# A nanobody against a helical protein of prophage PssSM-02

The starting design is a nanobody that lays its three CDR loops and part of its framework across the helices of a protein from prophage PssSM-02.

Target sequence: MKSPHVLIDEELEAMAHPETPLSWQAMVLKLLTEMLADQRITIEEFNHYCGRLNKIVDGRKEVA

Starting nanobody: QWQLVESGGGLVQAGGSLRLSCTASGFTLGNDLVAWYRQTAGNEREWVAFIIGPSKPRYAKSVKGRFTISRDNAKNTVYLQMNSLKPEDTAVYYCATLIIDLDNSRAYWYWGQGTPVTVSS

Predicted structure:
Amino acid sequence: MKSPHVLIDEELEAMAHPETPLSWQAMVLKLLTEMLADQRITIEEFNHYCGRLNKIVDGRKEVA
Amino acid sequence: QWQLVESGGGLVQAGGSLRLSCTASGFTLGNDLVAWYRQTAGNEREWVAFIIGPSKPRYAKSVKGRFTISRDNAKNTVYLQMNSLKPEDTAVYYCATLIIDLDNSRAYWYWGQGTPVTVSS
Repeated sequence: MKSPHVLIDEELEAMAHPETPLSWQAMVLKLLTEMLADQRITIEEFNHYCGRLNKIVDGRKEVA
Repeated sequence: QWQLVESGGGLVQAGGSLRLSCTASGFTLGNDLVAWYRQTAGNEREWVAFIIGPSKPRYAKSVKGRFTISRDNAKNTVYLQMNSLKPEDTAVYYCATLIIDLDNSRAYWYWGQGTPVTVSS
């Protein structure tokens, strides 16, 4: 059984891959909100991961 | 134009109650994530409570059992009922909702301007 942090890290790594559509961001946000609602992560962790996701997306736009 | 407006703050004695309202105009809150934060001078905003979906409330440890978050989608409003107030609850209270902007591939918190709450001993 994977921890929520491992699952989130895997999704963030996938989001950083250039072949992943940028629109996949919505699915990662859904995962984060579901984990927050189920108390698997704290709101501080949720905000941290949202920040990491935004930075990944910004980085991909700059390279593309 | 989008607005998120808090109201219901004021001065109350310790042990008293206040009900804060957070009303959106120009957009619909729906079942989206809405949170209350509070801030004292010189400090970062501290999370108080959030609601996601129609009825999944969550609370910070310091307010659990005293505060209740709820939503009324017909009024496009989220409430924070604050009971058994303590002087340490004194702060400016902010509501916020998570905005997902697909055109710019960004998620961000959209904040109201805040409503001050003072709890005197």

All structures and outcomes here are computed, with no measured affinities behind them. Numbering runs sequentially along each chain, without an antibody scheme, and residues belong to the nanobody unless marked as the target's.

Leu33, Phe50, Ile52 and Leu98 cover a hydrophobic patch around target Leu36, Ile43 and Phe46. In CDR2, Lys56 pairs with target Asp38, while the CDR3 backbone hydrogen-bonds to target Gln25, Asn54 and Lys61.

## The hydrophobic patch and CDR3

The first design combines L33K and F50A. Leu33 rests on target Leu36 and Phe46, and Phe50 on target Leu36 and Ile43. The pair is predicted to be deleterious, so the start is retained. No reliable pose emerges, plausibly because a charge enters a nonpolar patch as an aromatic ring leaves it.

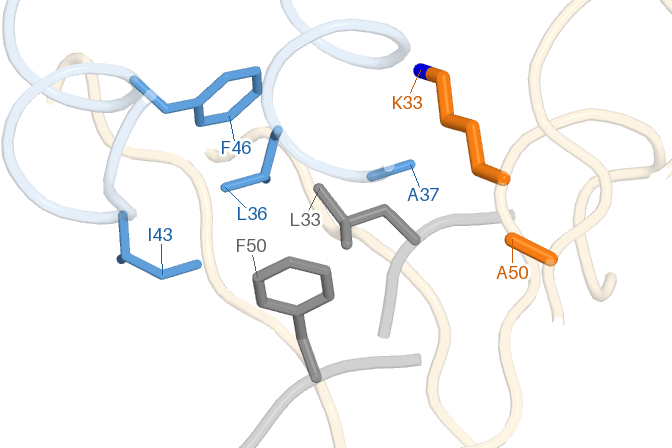
L33K and F50A, with old side chains gray, new ones orange, and target Leu36, Ala37, Ile43 and Phe46 blue. Here and below, any dashes link polar atoms that lie close in one sampled model; only those that persist from model to model count as bonds in the text.

A107I enlarges an alanine that touches target Leu29 and bonds through its backbone to target Asn54. This mutation is expected to enhance affinity greatly and is carried forward. Ile107 keeps those contacts and adds target Gln25, Cys50 and Leu53, while Leu98 now reaches target Leu29. The branched side chain probably fills space between the helices that a methyl group leaves empty.

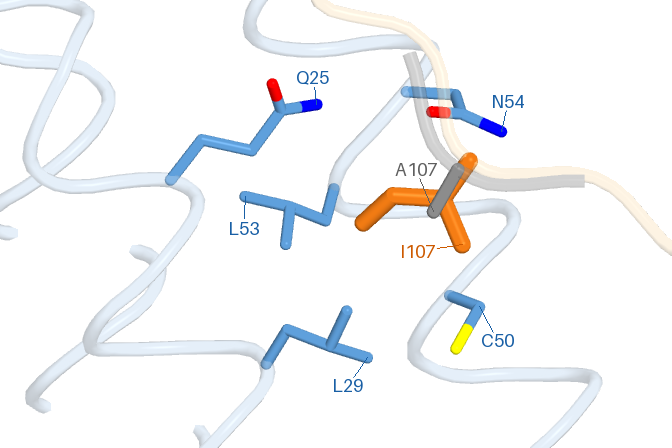
A107I among target Gln25, Leu29, Cys50, Leu53 and Asn54.

## The polar edges

I52L alters a contact with target Thr33, Leu36 and Ala37, while R106L replaces an arginine lying against target Asn54 and salt-bridged to target Asp58. Together they are expected to reduce affinity relative to the best design so far. Leu52 misses target Leu36, and Leu106 only grazes the surface. Either looser packing or the lost charge pair could be responsible.

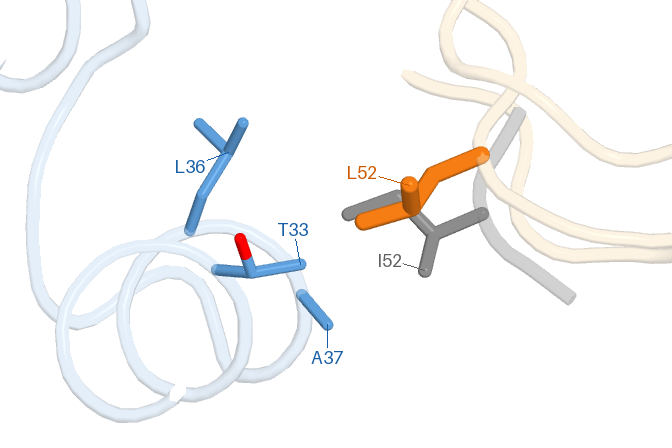
I52L beside target Thr33, Leu36 and Ala37.

R106N changes the same arginine, and W109S replaces a tryptophan that touches and hydrogen-bonds to target Asn47. The prediction is strongly deleterious. Neither new residue holds a contact, and the nanobody shifts, losing the Lys56 salt bridge and the backbone bonds to target Gln25 and Lys61. One or both original side chains may help position CDR3.

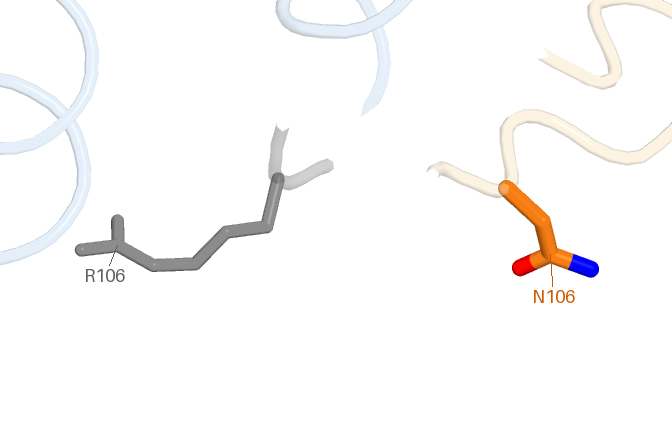
R106N, with the old binder laid onto the new pose and no target residue near enough to draw.

In CDR2, K56I replaces the partner of target Asp38, and R58Y an arginine that meets target Gln39 and bonds to the backbone of target Ala37. A large reduction in affinity is expected. The nanobody can no longer be placed with confidence, perhaps because this edge needs a polar anchor.

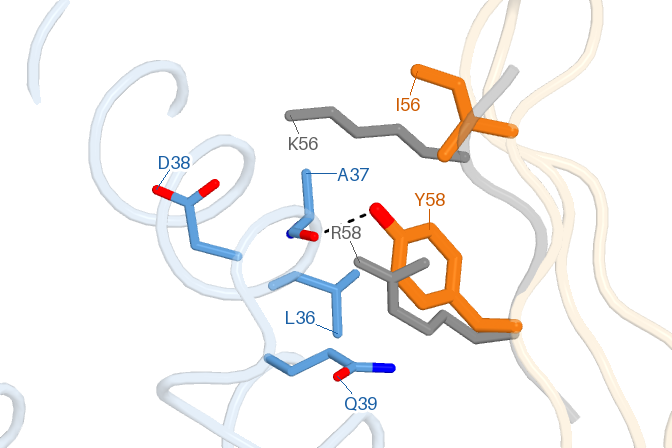
K56I and R58Y near target Leu36, Ala37, Asp38 and Gln39.

## Along the helix from target Leu22 to Ala37

The next design joins P57T, at a proline with no stable target contact, to I100L, at an isoleucine touching target Leu29. It is predicted to be beneficial and becomes the best design so far. Thr57 also makes no lasting contact, whereas Leu100 spreads over target Gln25, Ala26 and Leu29. That wider coverage is a plausible cause, though an effect of removing proline cannot be excluded.

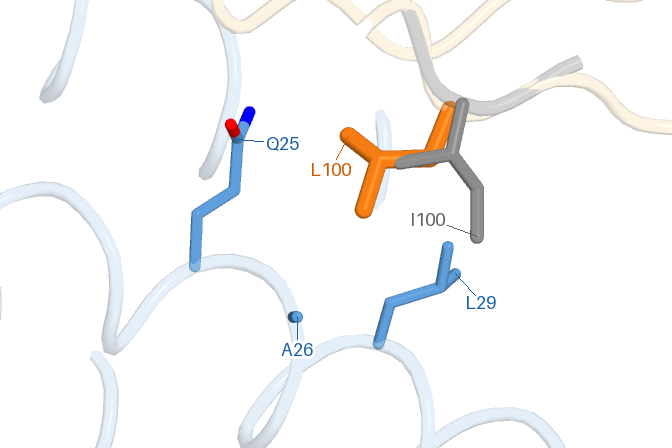
I100L against target Gln25, Ala26 and Leu29.

L33Y puts a ring where leucine meets target Leu36 and Phe46, and S105Q lengthens a serine whose backbone bonds to target Gln25. Affinity is expected to fall sharply. There is no dependable pose to inspect, but tyrosine may be too bulky for the patch.

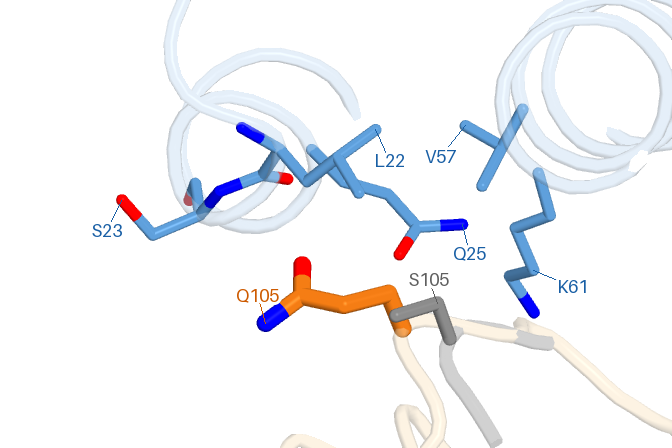
S105Q near target Leu22, Gln25, Val57 and Lys61.

I52Y changes the residue over target Thr33, Leu36 and Ala37, and L98M the one over target Leu29 and Phe46. This design is predicted to be neutral and is not kept. Met98 preserves leucine's contacts, Tyr52 gives up target Leu36, and neighboring contacts rearrange. Both sites appear to accept some variation in shape.

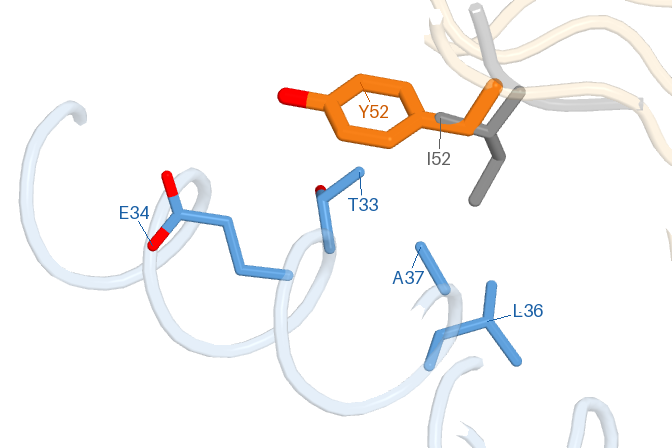
I52Y beside target Thr33, Glu34, Leu36 and Ala37.

F50S removes the ring lying on target Leu36 and Ile43, while S105L replaces the serine bonded to target Gln25. Expected affinity is about unchanged, and neither mutation is adopted. Ser50 loses its hold, but Leu105 keeps the backbone bond and reaches target Leu22, Val57 and Lys61. A gain at one site may offset a loss at the other.

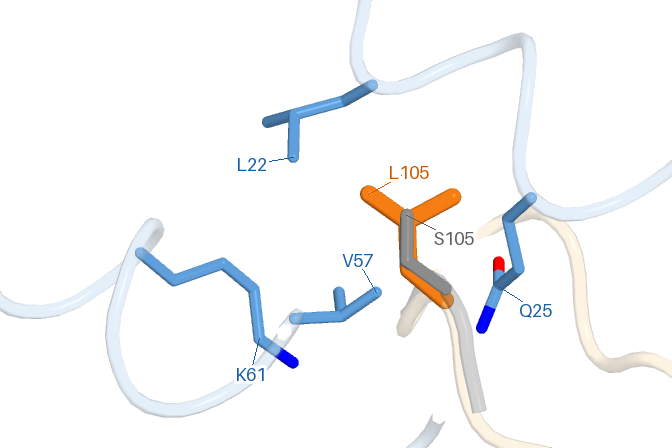
S105L among target Leu22, Gln25, Val57 and Lys61.

## Between the helices

R58L replaces an arginine that now only leans on target Gln39, and I107S shortens the side chain set among target Gln25, Leu29, Cys50 and Leu53. The combination is predicted to be highly deleterious, and it yields no trustworthy pose. Given the effect of A107I alone, lost nonpolar bulk at 107 is the likelier cause.

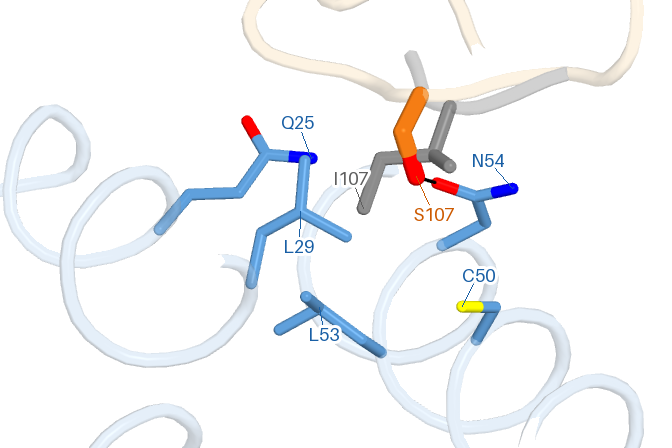
I107S with target Gln25, Leu29, Cys50, Leu53 and Asn54.

I52V trims the isoleucine on target Thr33, Leu36 and Ala37, and S105G strips the side chain from the serine bonded to target Gln25. The predicted effect is neutral, so the best design so far stands. Val52 touches only target Ala37, and Gly105 retains the hydrogen bond, which needs only the backbone.

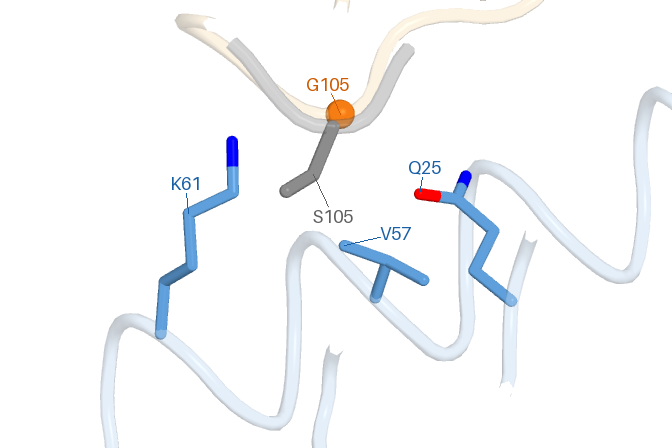
S105G near target Gln25, Val57 and Lys61.

L33V and L98I exchange the leucines that share target Phe46 and respectively touch target Leu36 and Leu29. Little change in affinity is expected, and the leucines stay. All these contacts survive, suggesting that aliphatic character matters more here than exact branching.

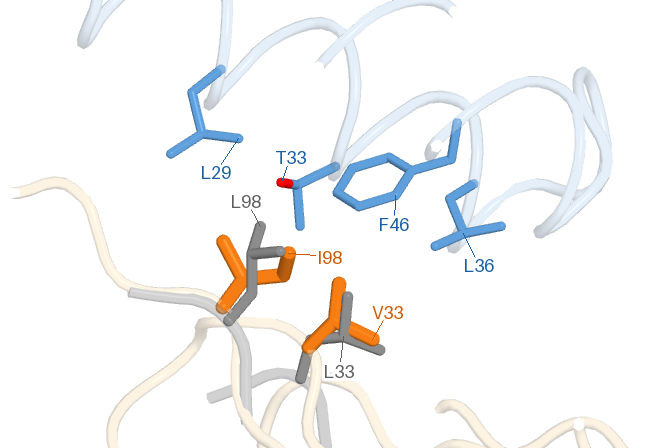
L33V and L98I over target Leu29, Thr33, Leu36 and Phe46.

L98M returns over target Leu29 and Phe46, now with I107Y at the isoleucine between the helices. This design is expected to reduce affinity greatly. Tyr107 hydrogen-bonds to the backbone of target Gln25 and Ala26, but Leu100 loses those residues, and the contact with target Cys50 disappears. Since Met98 keeps its partners and appeared in a neutral design, an oversized ring at 107 is the probable cause.

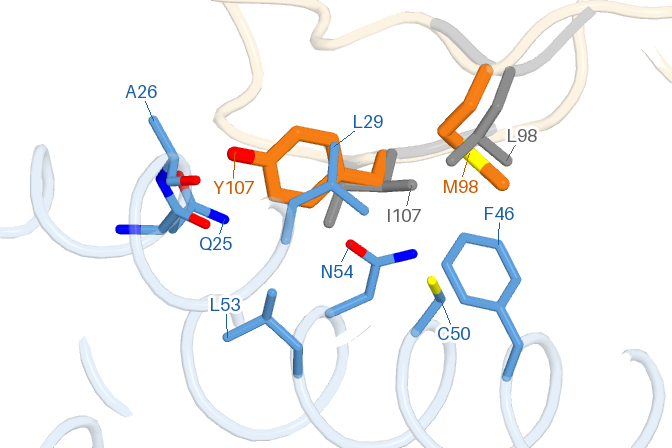
I107Y and L98M with target Gln25, Ala26, Leu29, Phe46, Cys50 and Leu53.

## The CDR3 tip and CDR2

S105N alters the serine bonded to target Gln25, and R106H the arginine engaging target Asn54 and Asp58. The pair is predicted to be neutral and is set aside. Asn105 adds a hydrogen bond to target Gln25 and touches target Val57, while His106 keeps target Asn54 without the salt bridge. These effects may cancel.

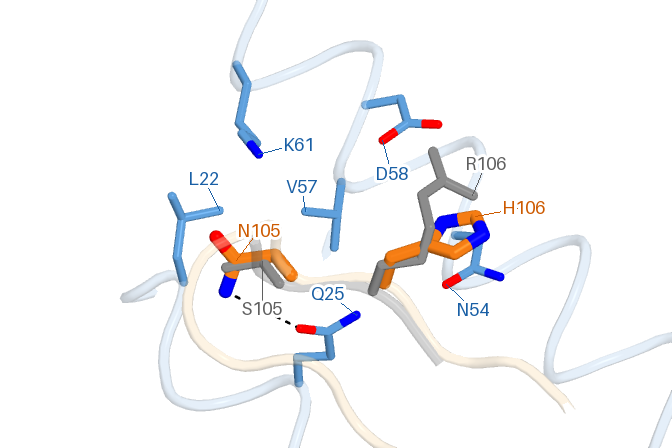
S105N and R106H near target Gln25, Asn54, Val57 and Asp58.

The same S105N mutation is next paired with R58N, which shortens the arginine on target Gln39. Enhanced affinity is expected, and both are carried forward. Asn105 keeps its backbone bond and rests on target Val57, whereas Asn58 scarcely reaches target Gln39. The added packing may help, but the contacts do not settle which mutation is responsible.

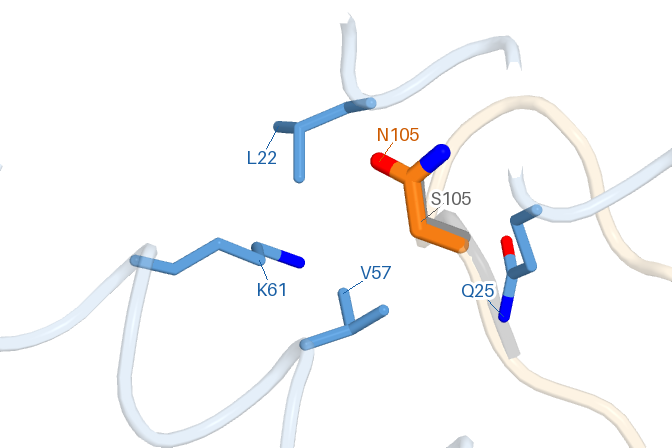
S105N beside target Leu22, Gln25, Val57 and Lys61.

N105D puts a negative charge on the residue now contacting target Gln25 and Val57. It is predicted to be neutral, so asparagine remains. Asp105 keeps the backbone bond and trades target Val57 for a salt bridge to target Lys61, apparently an even exchange.

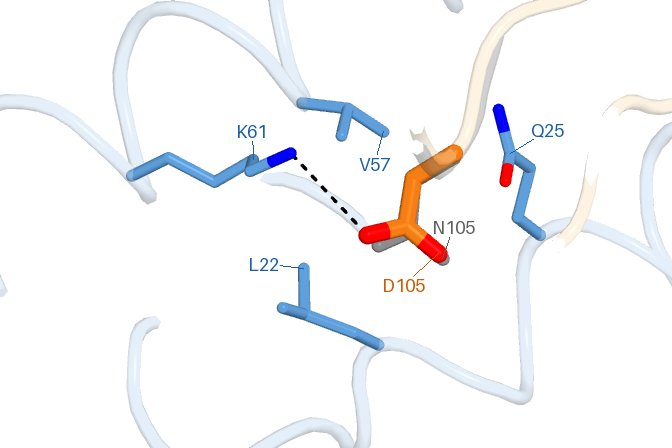
N105D beside target Leu22, Gln25, Val57 and Lys61.

F50M replaces the ring on target Leu36 and Ile43, and L100S the leucine across target Gln25, Ala26 and Leu29. The design is expected to reduce affinity severely. Met50 holds only target Leu36, Ser100 just brushes target Leu29, and Leu98 loses that residue. Nonpolar coverage thins at both sites, and either loss could contribute.

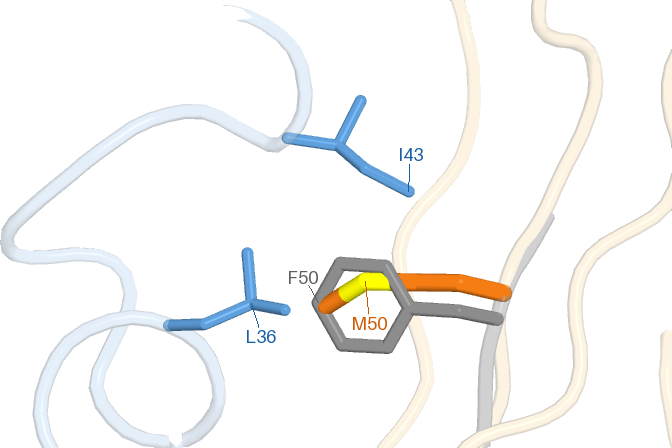
F50M against target Leu36 and Ile43.

## The whole interface

The best design overall carries P57T, R58N, I100L, S105N and A107I. Its interface is modelled with confidence, and its predicted affinity is much higher than that of the start.

Final nanobody: QWQLVESGGGLVQAGGSLRLSCTASGFTLGNDLVAWYRQTAGNEREWVAFIIGPSKTNYAKSVKGRFTISRDNAKNTVYLQMNSLKPEDTAVYYCATLILDLDNNRIYWYWGQGTPVTVSS

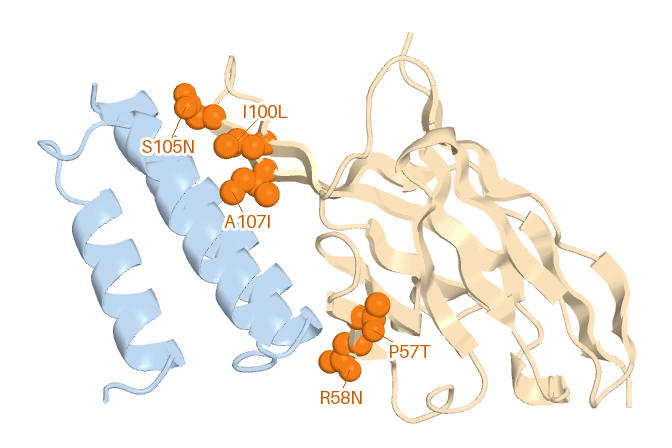
The final complex, with the target pale blue, the binder pale orange, and side chains that differ from the start as orange spheres.

The predictions favor aliphatic packing around target Leu29, most clearly isoleucine at 107, supported by leucine at 100. Over target Leu36 and Phe46, they favor medium-sized nonpolar residues at 33 and 98, with Phe50 alongside. Positions 52 and 105 tolerate variety, with the backbone at 105 holding target Gln25. Lys56, Arg106 and Trp109 are worth retaining opposite target Asp38, Asp58 and Asn47, although none is tested alone.

The paired mutations suggest avoiding serine or tyrosine at 107, serine at 100, and lysine or tyrosine at 33. Added hydrogen bonds or salt bridges do not by themselves promise higher predicted affinity, and the clearest gain comes from a nonpolar side chain that fits between the target's helices.